The target is thioredoxin from Bacteroidia.

Target sequence: MLYTNLNHIESAEEYARILNENENVTIICGRMGPLCIPVYRIAEELEQKYSHVKIYDMEYDNPESYFFHALPEVQNLMEIPFTIYYKNGEVVKATAGLQTKNQIIAILDKEFAAPVNA

Starting binder sequence: SKEELRKIIREALKKIKPKNEEEVEEKMLKLLEKFLKELEGIGEDDKRAISKLVYKSIEIIRKALAKMNVKISQGLLLVVLIAAARLHYAERQ

Predicted starting complex, target first:
Amino acid sequence: MLYTNLNHIESAEEYARILNENENVTIICGRMGPLCIPVYRIAEELEQKYSHVKIYDMEYDNPESYFFHALPEVQNLMEIPFTIYYKNGEVVKATAGLQTKNQIIAILDKEFAAPVNA
Amino acid sequence: SKEELRKIIREALKKIKPKNEEEVEEKMLKLLEKFLKELEGIGEDDKRAISKLVYKSIEIIRKALAKMNVKISQGLLLVVLIAAARLHYAERQ
């Protein structure tokens, strides 16, 4: 169980539904270890500022997280958490390991620009 | 069953709204039947193998539909293929 304030994905069906129903999605697949926790805390903060982005986490050890492991974009990534960014159901960016807040902000701004004249 | 697969496909086609809906439906049906045939050798508990086949099938279906000028997202194909796999395993119990 991930001890975060993020919404949790627990099944393959839920994963597929989230990607199908939401335009801008970020999924963090990891554990409650020292490389993952800071990324979850950054995501919790940014979720409040990026209302047009849906942010979820999923346990790395969940048997159905193999959908993340099987992604072509993560085949060469060596460290958890896997942070995967989807636009309209397509992977647009994938990163591994610890990231800074500014690194995550840069990706969110580049891939998920806020609607103009919102 | 074939009719249940058609229902899964028709739900996906409501989101795509292709010009040649019937032609796309028949193409997707054939590709889903091929996916399910390959799934026959994979147990329901082998989530890793199922996932690999699903992503392989997504690539095949997207390429086939692109030749028909139809774009379909990975997310929507995940919905379709996971539903088809659930149907497959439910019918074999």

All structures and effects described here are computed predictions, judged at the binding interface, and none has been measured.

Does I82V help, hurt, or make no difference to the starting binder, our first template?

Prediction: It hurts badly. The binder's Ile82, on helix 4, rests against the target's Ala12 and Phe67. Valine is shorter by a carbon, and the mutant cannot be placed reliably on the target. With the surrounding residues as they are, that carbon may be needed for a snug fit.

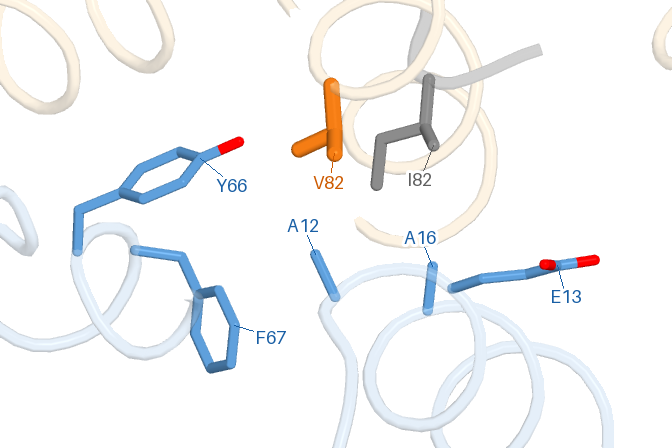
I82V near the target's Ala12 and Phe67, with the old side chain in gray, the new one in orange and target residues in blue. Here and below, any dashes link polar atoms that lie close in one sampled model; the discussion ignores those that don't recur across predictions.

How does Q74T compare with the template?

Prediction: It probably underperforms. The binder's Gln74, on helix 4, hydrogen bonds through its backbone to the target's Glu90. Threonine branches close to the backbone and suits helices poorly, so it might disturb that geometry, although the mutant's placement is too uncertain to tell.

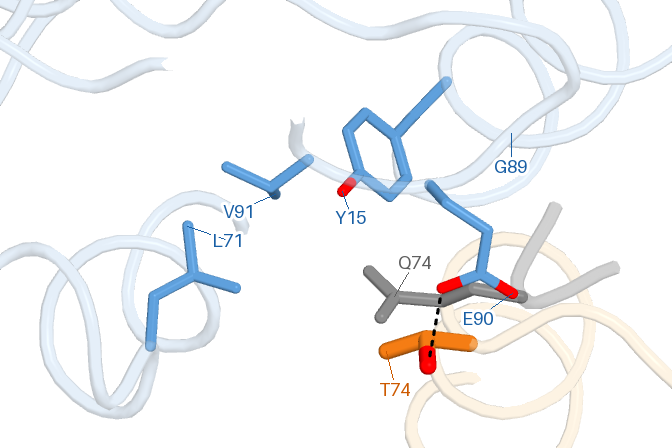
Q74T beside the target's Gly89, Glu90 and Val91.

Does the binder bind better with R62N, V79A and R86A?

Prediction: No, much worse. The binder's Arg62 and Arg86 form salt bridges with the target's Glu90 and Glu13, respectively, while its Val79 lies against the target's Ala16 and Asn20. The replacements remove both charges and trim a nonpolar contact. No dependable complex emerges, and the blame cannot be divided among them.

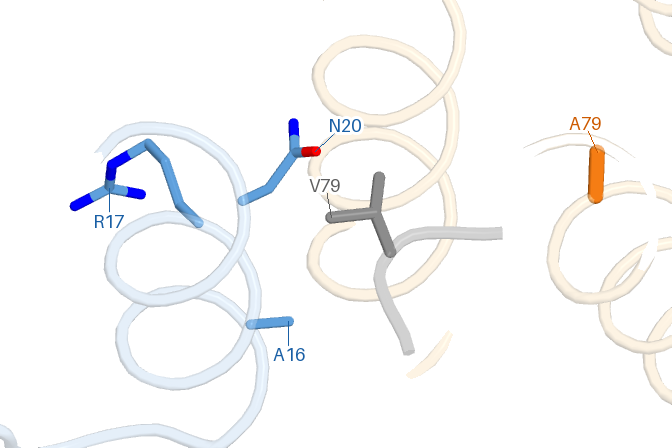
V79A, laid onto the template's pose, with the target's Ala16, Arg17 and Asn20.

Should we keep or toss K15Y?

Prediction: Toss it; binding worsens. The binder's Lys15, on helix 1, only grazes the target's Asn20. The tyrosine mutant has no well-defined binding position, and so faint an original contact does little to explain why.

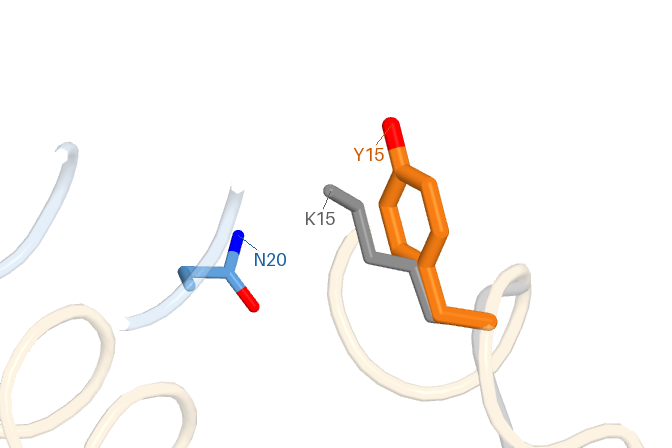
K15Y, laid onto the template's pose, near the target's Asn20.

Is R48V helpful, harmful or neutral?

Prediction: Harmful. The binder's Arg48, on helix 3, leans on the target's Tyr66. Arginine's long side chain can cover an aromatic ring that valine may be too short to reach. This remains an inference, as the mutant's placement is unreliable.

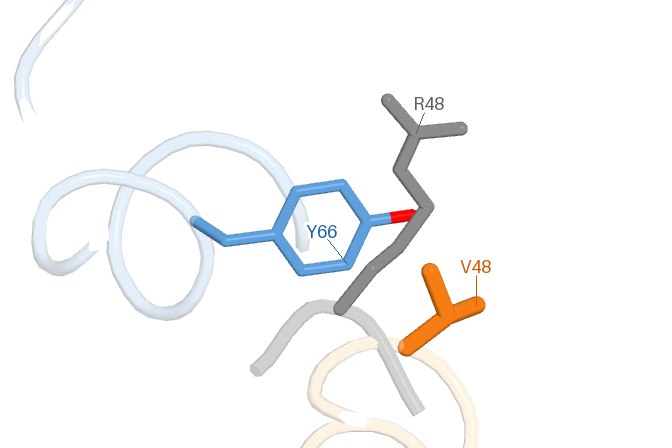
R48V next to the target's Tyr66.

How does a mutant with Y55L, L76Y and V79F measure up?

Prediction: It probably falls short of the template. The binder's Tyr55 hydrogen bonds to the backbone of the target's Phe67 and touches Phe67, Ala70 and Leu71. Leucine cannot offer that side-chain bond. The other replacements put large rings where the binder meets the target's Asn20 and could crowd it. Without a trustworthy complex, any of them might be responsible.

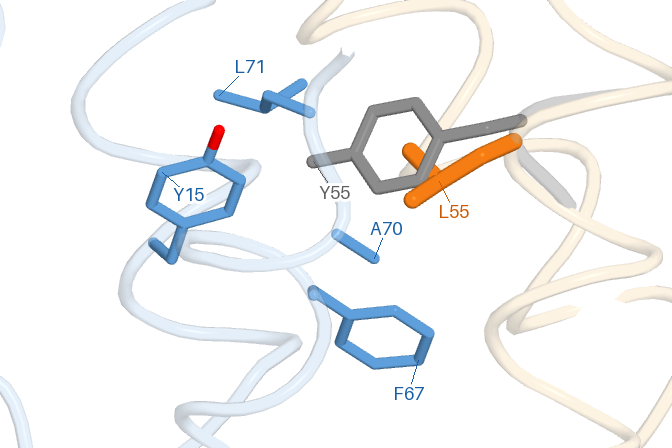
Y55L among the target's Phe67, Ala70 and Leu71.

Do K15A and V54L make the binder bind better?

Prediction: No, far worse. The binder's Val54, on helix 3, touches the target's Phe67, where a larger leucine may not fit. Alanine also removes the reach of the binder's Lys15 toward the target's Asn20. The mutant finds no convincing position, and the two effects cannot be separated.

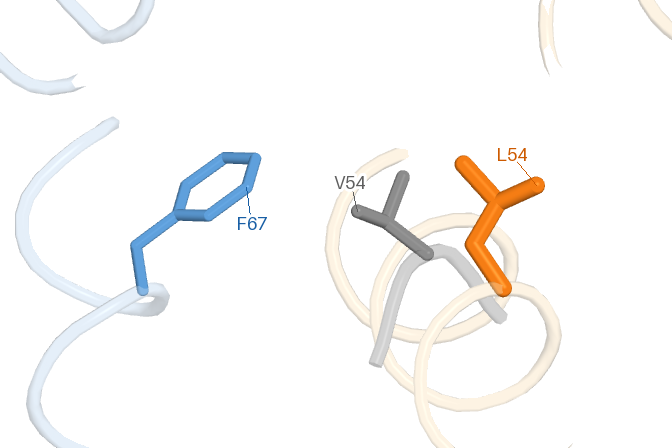
V54L, laid onto the template's pose, beside the target's Phe67.

Are S57Y and Q74L a pair to keep or to toss?

Prediction: Keep them; binding improves, and this mutant becomes the template. Binder position 57 makes no lasting target contact as serine or tyrosine, and Leu74 retains the backbone hydrogen bond that Gln74 made to the target's Glu90. These contacts do not explain the gain. Leucine favors helices and may steady that backbone, but the credit belongs to the pair.

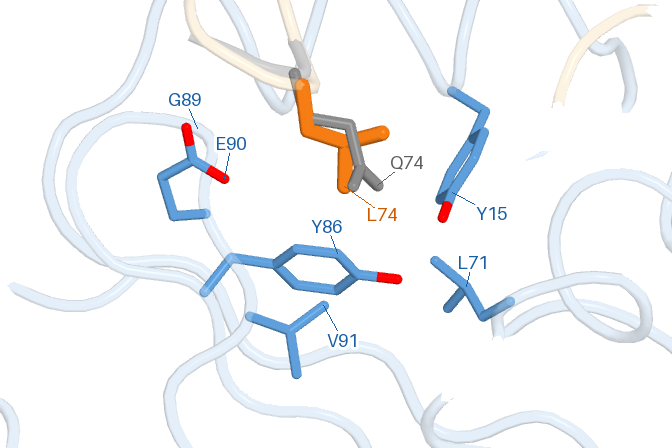
Q74L with the target's Tyr15, Leu71, Glu90 and Val91.

Does I82T help, hurt, or leave things as they are?

Prediction: It hurts a great deal. In this template, the binder's Ile82 nestles against the target's Ala12, Glu13 and Phe67. Threonine is smaller and brings a hydroxyl to a largely nonpolar spot, which plausibly explains why no reliable complex forms.

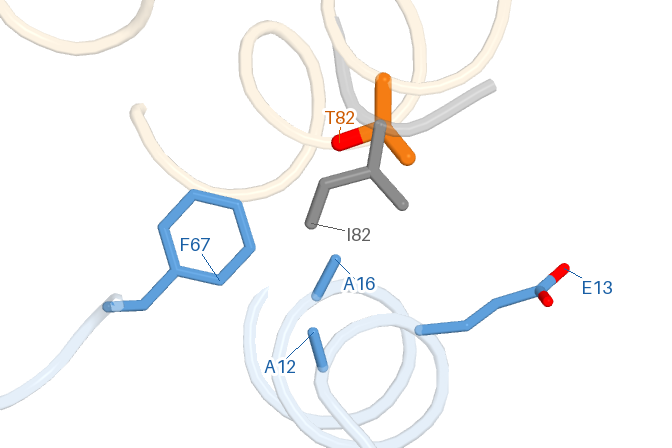
I82T facing the target's Ala12, Glu13 and Phe67.

Where do S51N and Y55V leave the binder relative to the template?

Prediction: Probably far behind. The binder's Ser51 and Tyr55 hydrogen bond to the backbone of the target's Tyr66 and Phe67, respectively, and together cover those residues along with Ala70, Leu71 and Pro72. Asparagine may be too bulky for serine's niche, and valine lacks tyrosine's ring and hydroxyl. Either could account for the mutant's uncertain placement.

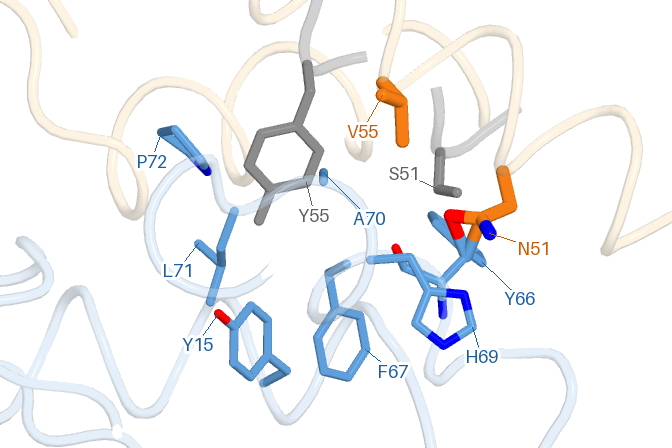
S51N and Y55V along the target's Tyr66, Phe67, Ala70 and Leu71.

Is binding better with K47M?

Prediction: Yes, and this mutant is the new template. The binder's Lys47, on helix 3, touches the target's Pro63 and Tyr66 and forms a salt bridge with Glu64. Methionine gives up the charge and lies against all three. An exposed salt bridge competes with water, so a flexible nonpolar side chain may be worth more here.

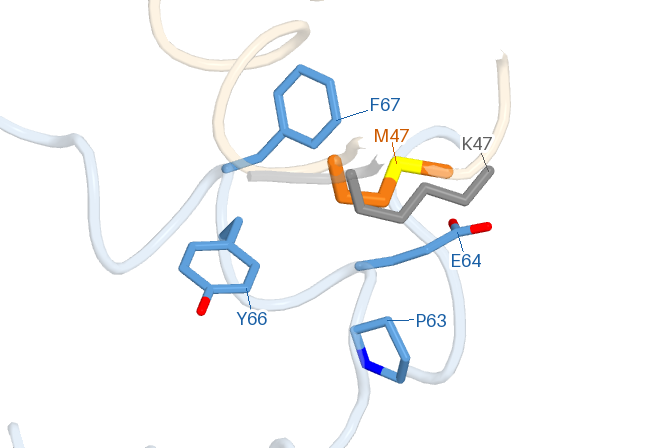
K47M against the target's Pro63, Glu64 and Tyr66.

Would you keep or toss R86K?

Prediction: Either; binding is about the same, and the template retains arginine. The binder's Arg86, on helix 4, now forms salt bridges with the target's Glu13 and Glu64. Lysine holds on to Glu13 alone, which suggests that the link to Glu64 adds little.

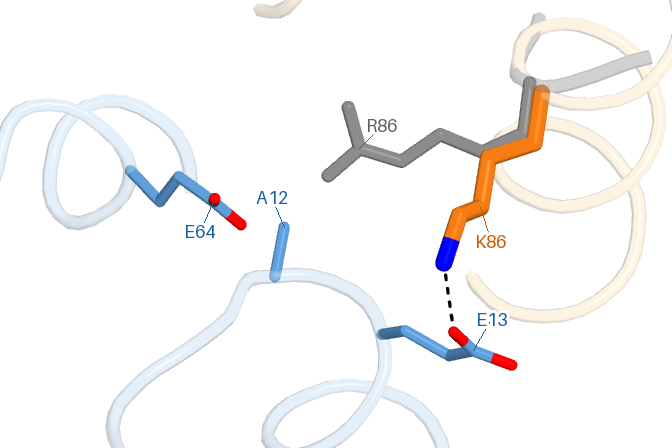
R86K near the target's Glu13 and Glu64.

Are R62Y and S73R together helpful, harmful or neutral?

Prediction: Very harmful. Tyr62 loses the salt bridge that the binder's Arg62 made with the target's Glu90. In the binder's loop, where Ser73 only brushed the target, Arg73 hydrogen bonds to the backbone of the target's Leu19 and Asn88. Meanwhile, the backbone bonds from the binder's Leu74 and Gly75 to the target's Glu90 and Gly89 vanish. The new bonds seem a poor trade for that anchorage.

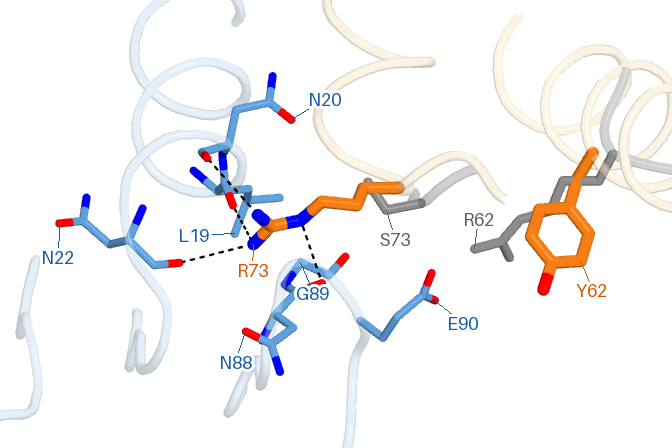
R62Y and S73R around the target's Leu19, Asn88, Gly89 and Glu90.

How does L76F fare against the template?

Prediction: It probably matches it, and is not carried forward. The binder's Leu76, on helix 4, scarcely reaches the target's Asn20. Phe76 hydrogen bonds to that residue through its backbone, but the ring itself gains no packing partner on the target.

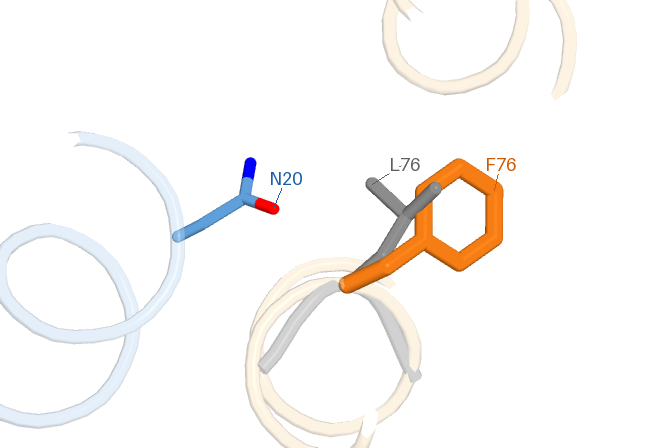
L76F near the target's Asn20.

Does the binder hold the target better with M47S, L74H and I82N?

Prediction: No, much worse. Serine lacks the reach of the binder's Met47 across the target's Pro63, Glu64 and Tyr66. Histidine alters the binder residue whose backbone holds the target's Glu90, and asparagine puts a polar amide near the target's Ala12 and Phe67. Lost nonpolar packing is a plausible cause, but there is no credible complex to inspect.

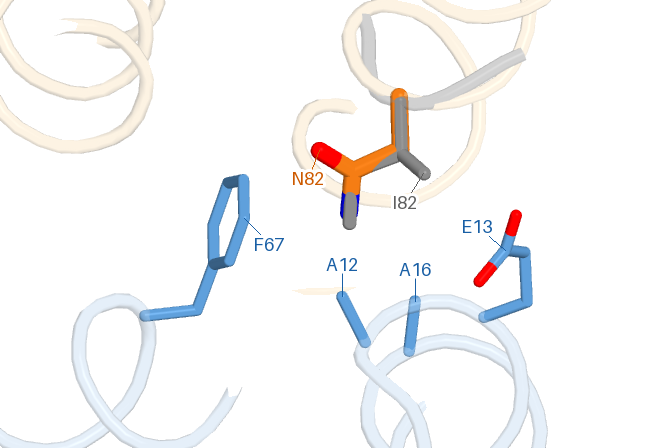
I82N, laid onto the template's pose, with the target's Ala12, Glu13 and Phe67.

Do we keep or toss V54A, G75A and I82V?

Prediction: Keep them; binding improves greatly, and all three enter the template. The binder's Ala75 preserves glycine's backbone bond to the target's Gly89 and adds packing against Leu19, Asn20 and Gly89. Its Ala54 still touches the target's Phe67, and its Val82 keeps isoleucine's partners. Elsewhere, the binder's Lys15 gains hydrogen bonds to the target's Asn20, and its Met47 reaches Phe67.

Recall that I82V alone was very damaging in the starting binder. Perhaps trimming both positions beside the target's Phe67 lets the surfaces settle together while Ala75 fills a gap and firms up its helix. No single replacement can claim the gain.

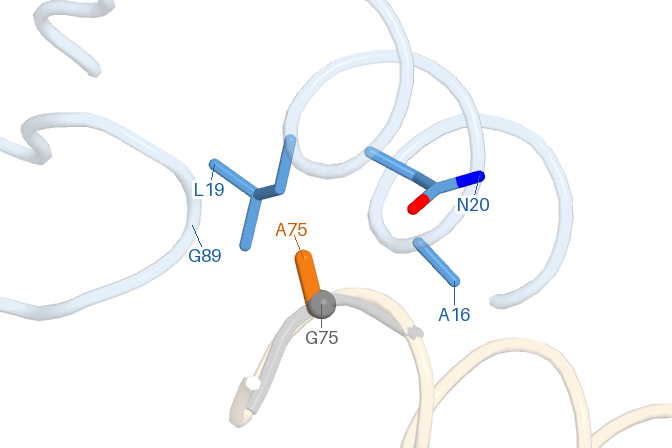
G75A with the target's Leu19, Asn20 and Gly89.

Does L78I help, hurt, or change nothing?

Prediction: It hurts severely. Leucine and isoleucine at this helix 4 position both contact the target's Tyr15 and Ala16. Yet the binder's Lys15 loses its hydrogen bonds to the target's Asn20, and its Val79 loses contact there too, although its Ala75 gains a backbone bond to that residue. Moving the branch closer to the backbone may shift how the helix sits.

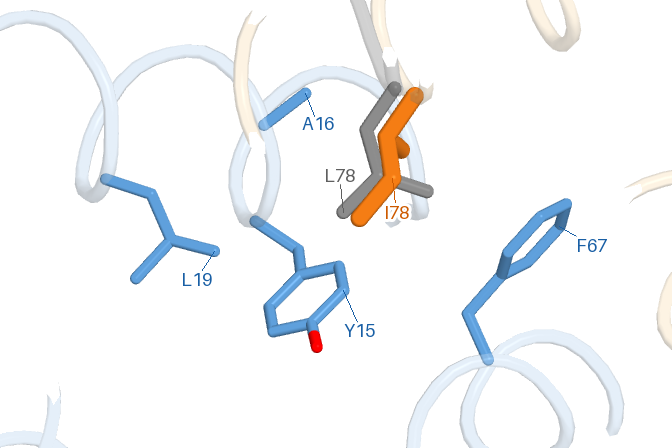
L78I against the target's Tyr15 and Ala16.

How does L76A stand against the template?

Prediction: Probably level, so leucine stays. Both side chains only skim the target's Asn20, and the binder's Lys15 loses its bond to the Asn20 side chain at no evident cost. Since phenylalanine was also neutral, binder position 76 appears tolerant.

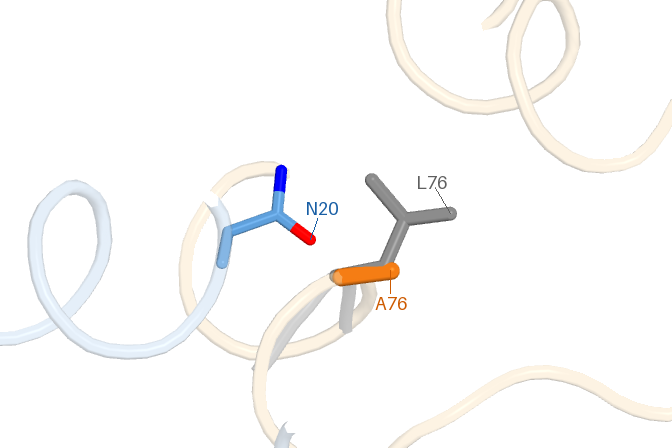
L76A beside the target's Asn20.

The best design overall carries K47M, V54A, S57Y, Q74L, G75A and I82V. It has a confidently modelled interface and is predicted to bind far better than the starting binder.

Final sequence: SKEELRKIIREALKKIKPKNEEEVEEKMLKLLEKFLKELEGIGEDDMRAISKLAYKYIEIIRKALAKMNVKISLALLLVVLVAAARLHYAERQ

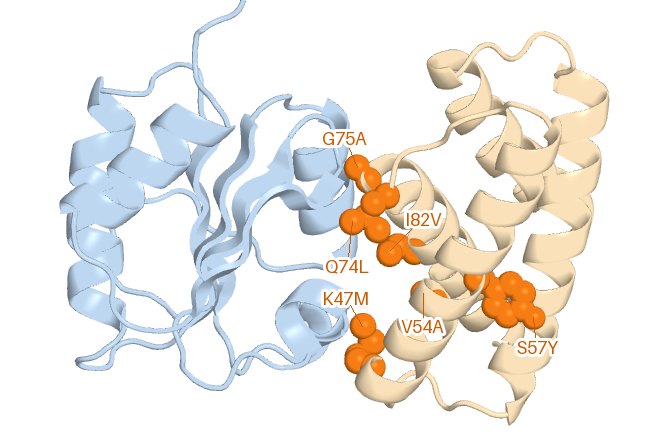
The final complex, with the target in pale blue, the binder in pale orange and side chains that differ from the start as orange spheres.

What does this target want from a binder? The predictions favor close, mostly nonpolar packing by helices 3 and 4. Around the target's Tyr66 and Phe67, they favor a flexible methionine at binder position 47, a long arginine at 48, and Ser51 and Tyr55 to bond with the target's backbone. Along the target's helix from Ala12 to Asn20, they favor leucine at binder position 78, valine at 79 and Lys15 reaching Asn20. The small Ala54, Ala75 and Val82 are favored as a set.

At the edges, the predictions favor preserving the backbone bonds from binder positions 74 and 75 to the target's Glu90 and Gly89, with Arg62 facing Glu90 and arginine or lysine at 86 facing Glu13. Binder position 76 allows some freedom. They disfavor polar residues at 82, shrinking 82 on its own, branching near the backbone at 48, 74 or 78, and combinations that sacrifice Tyr55 or Arg62.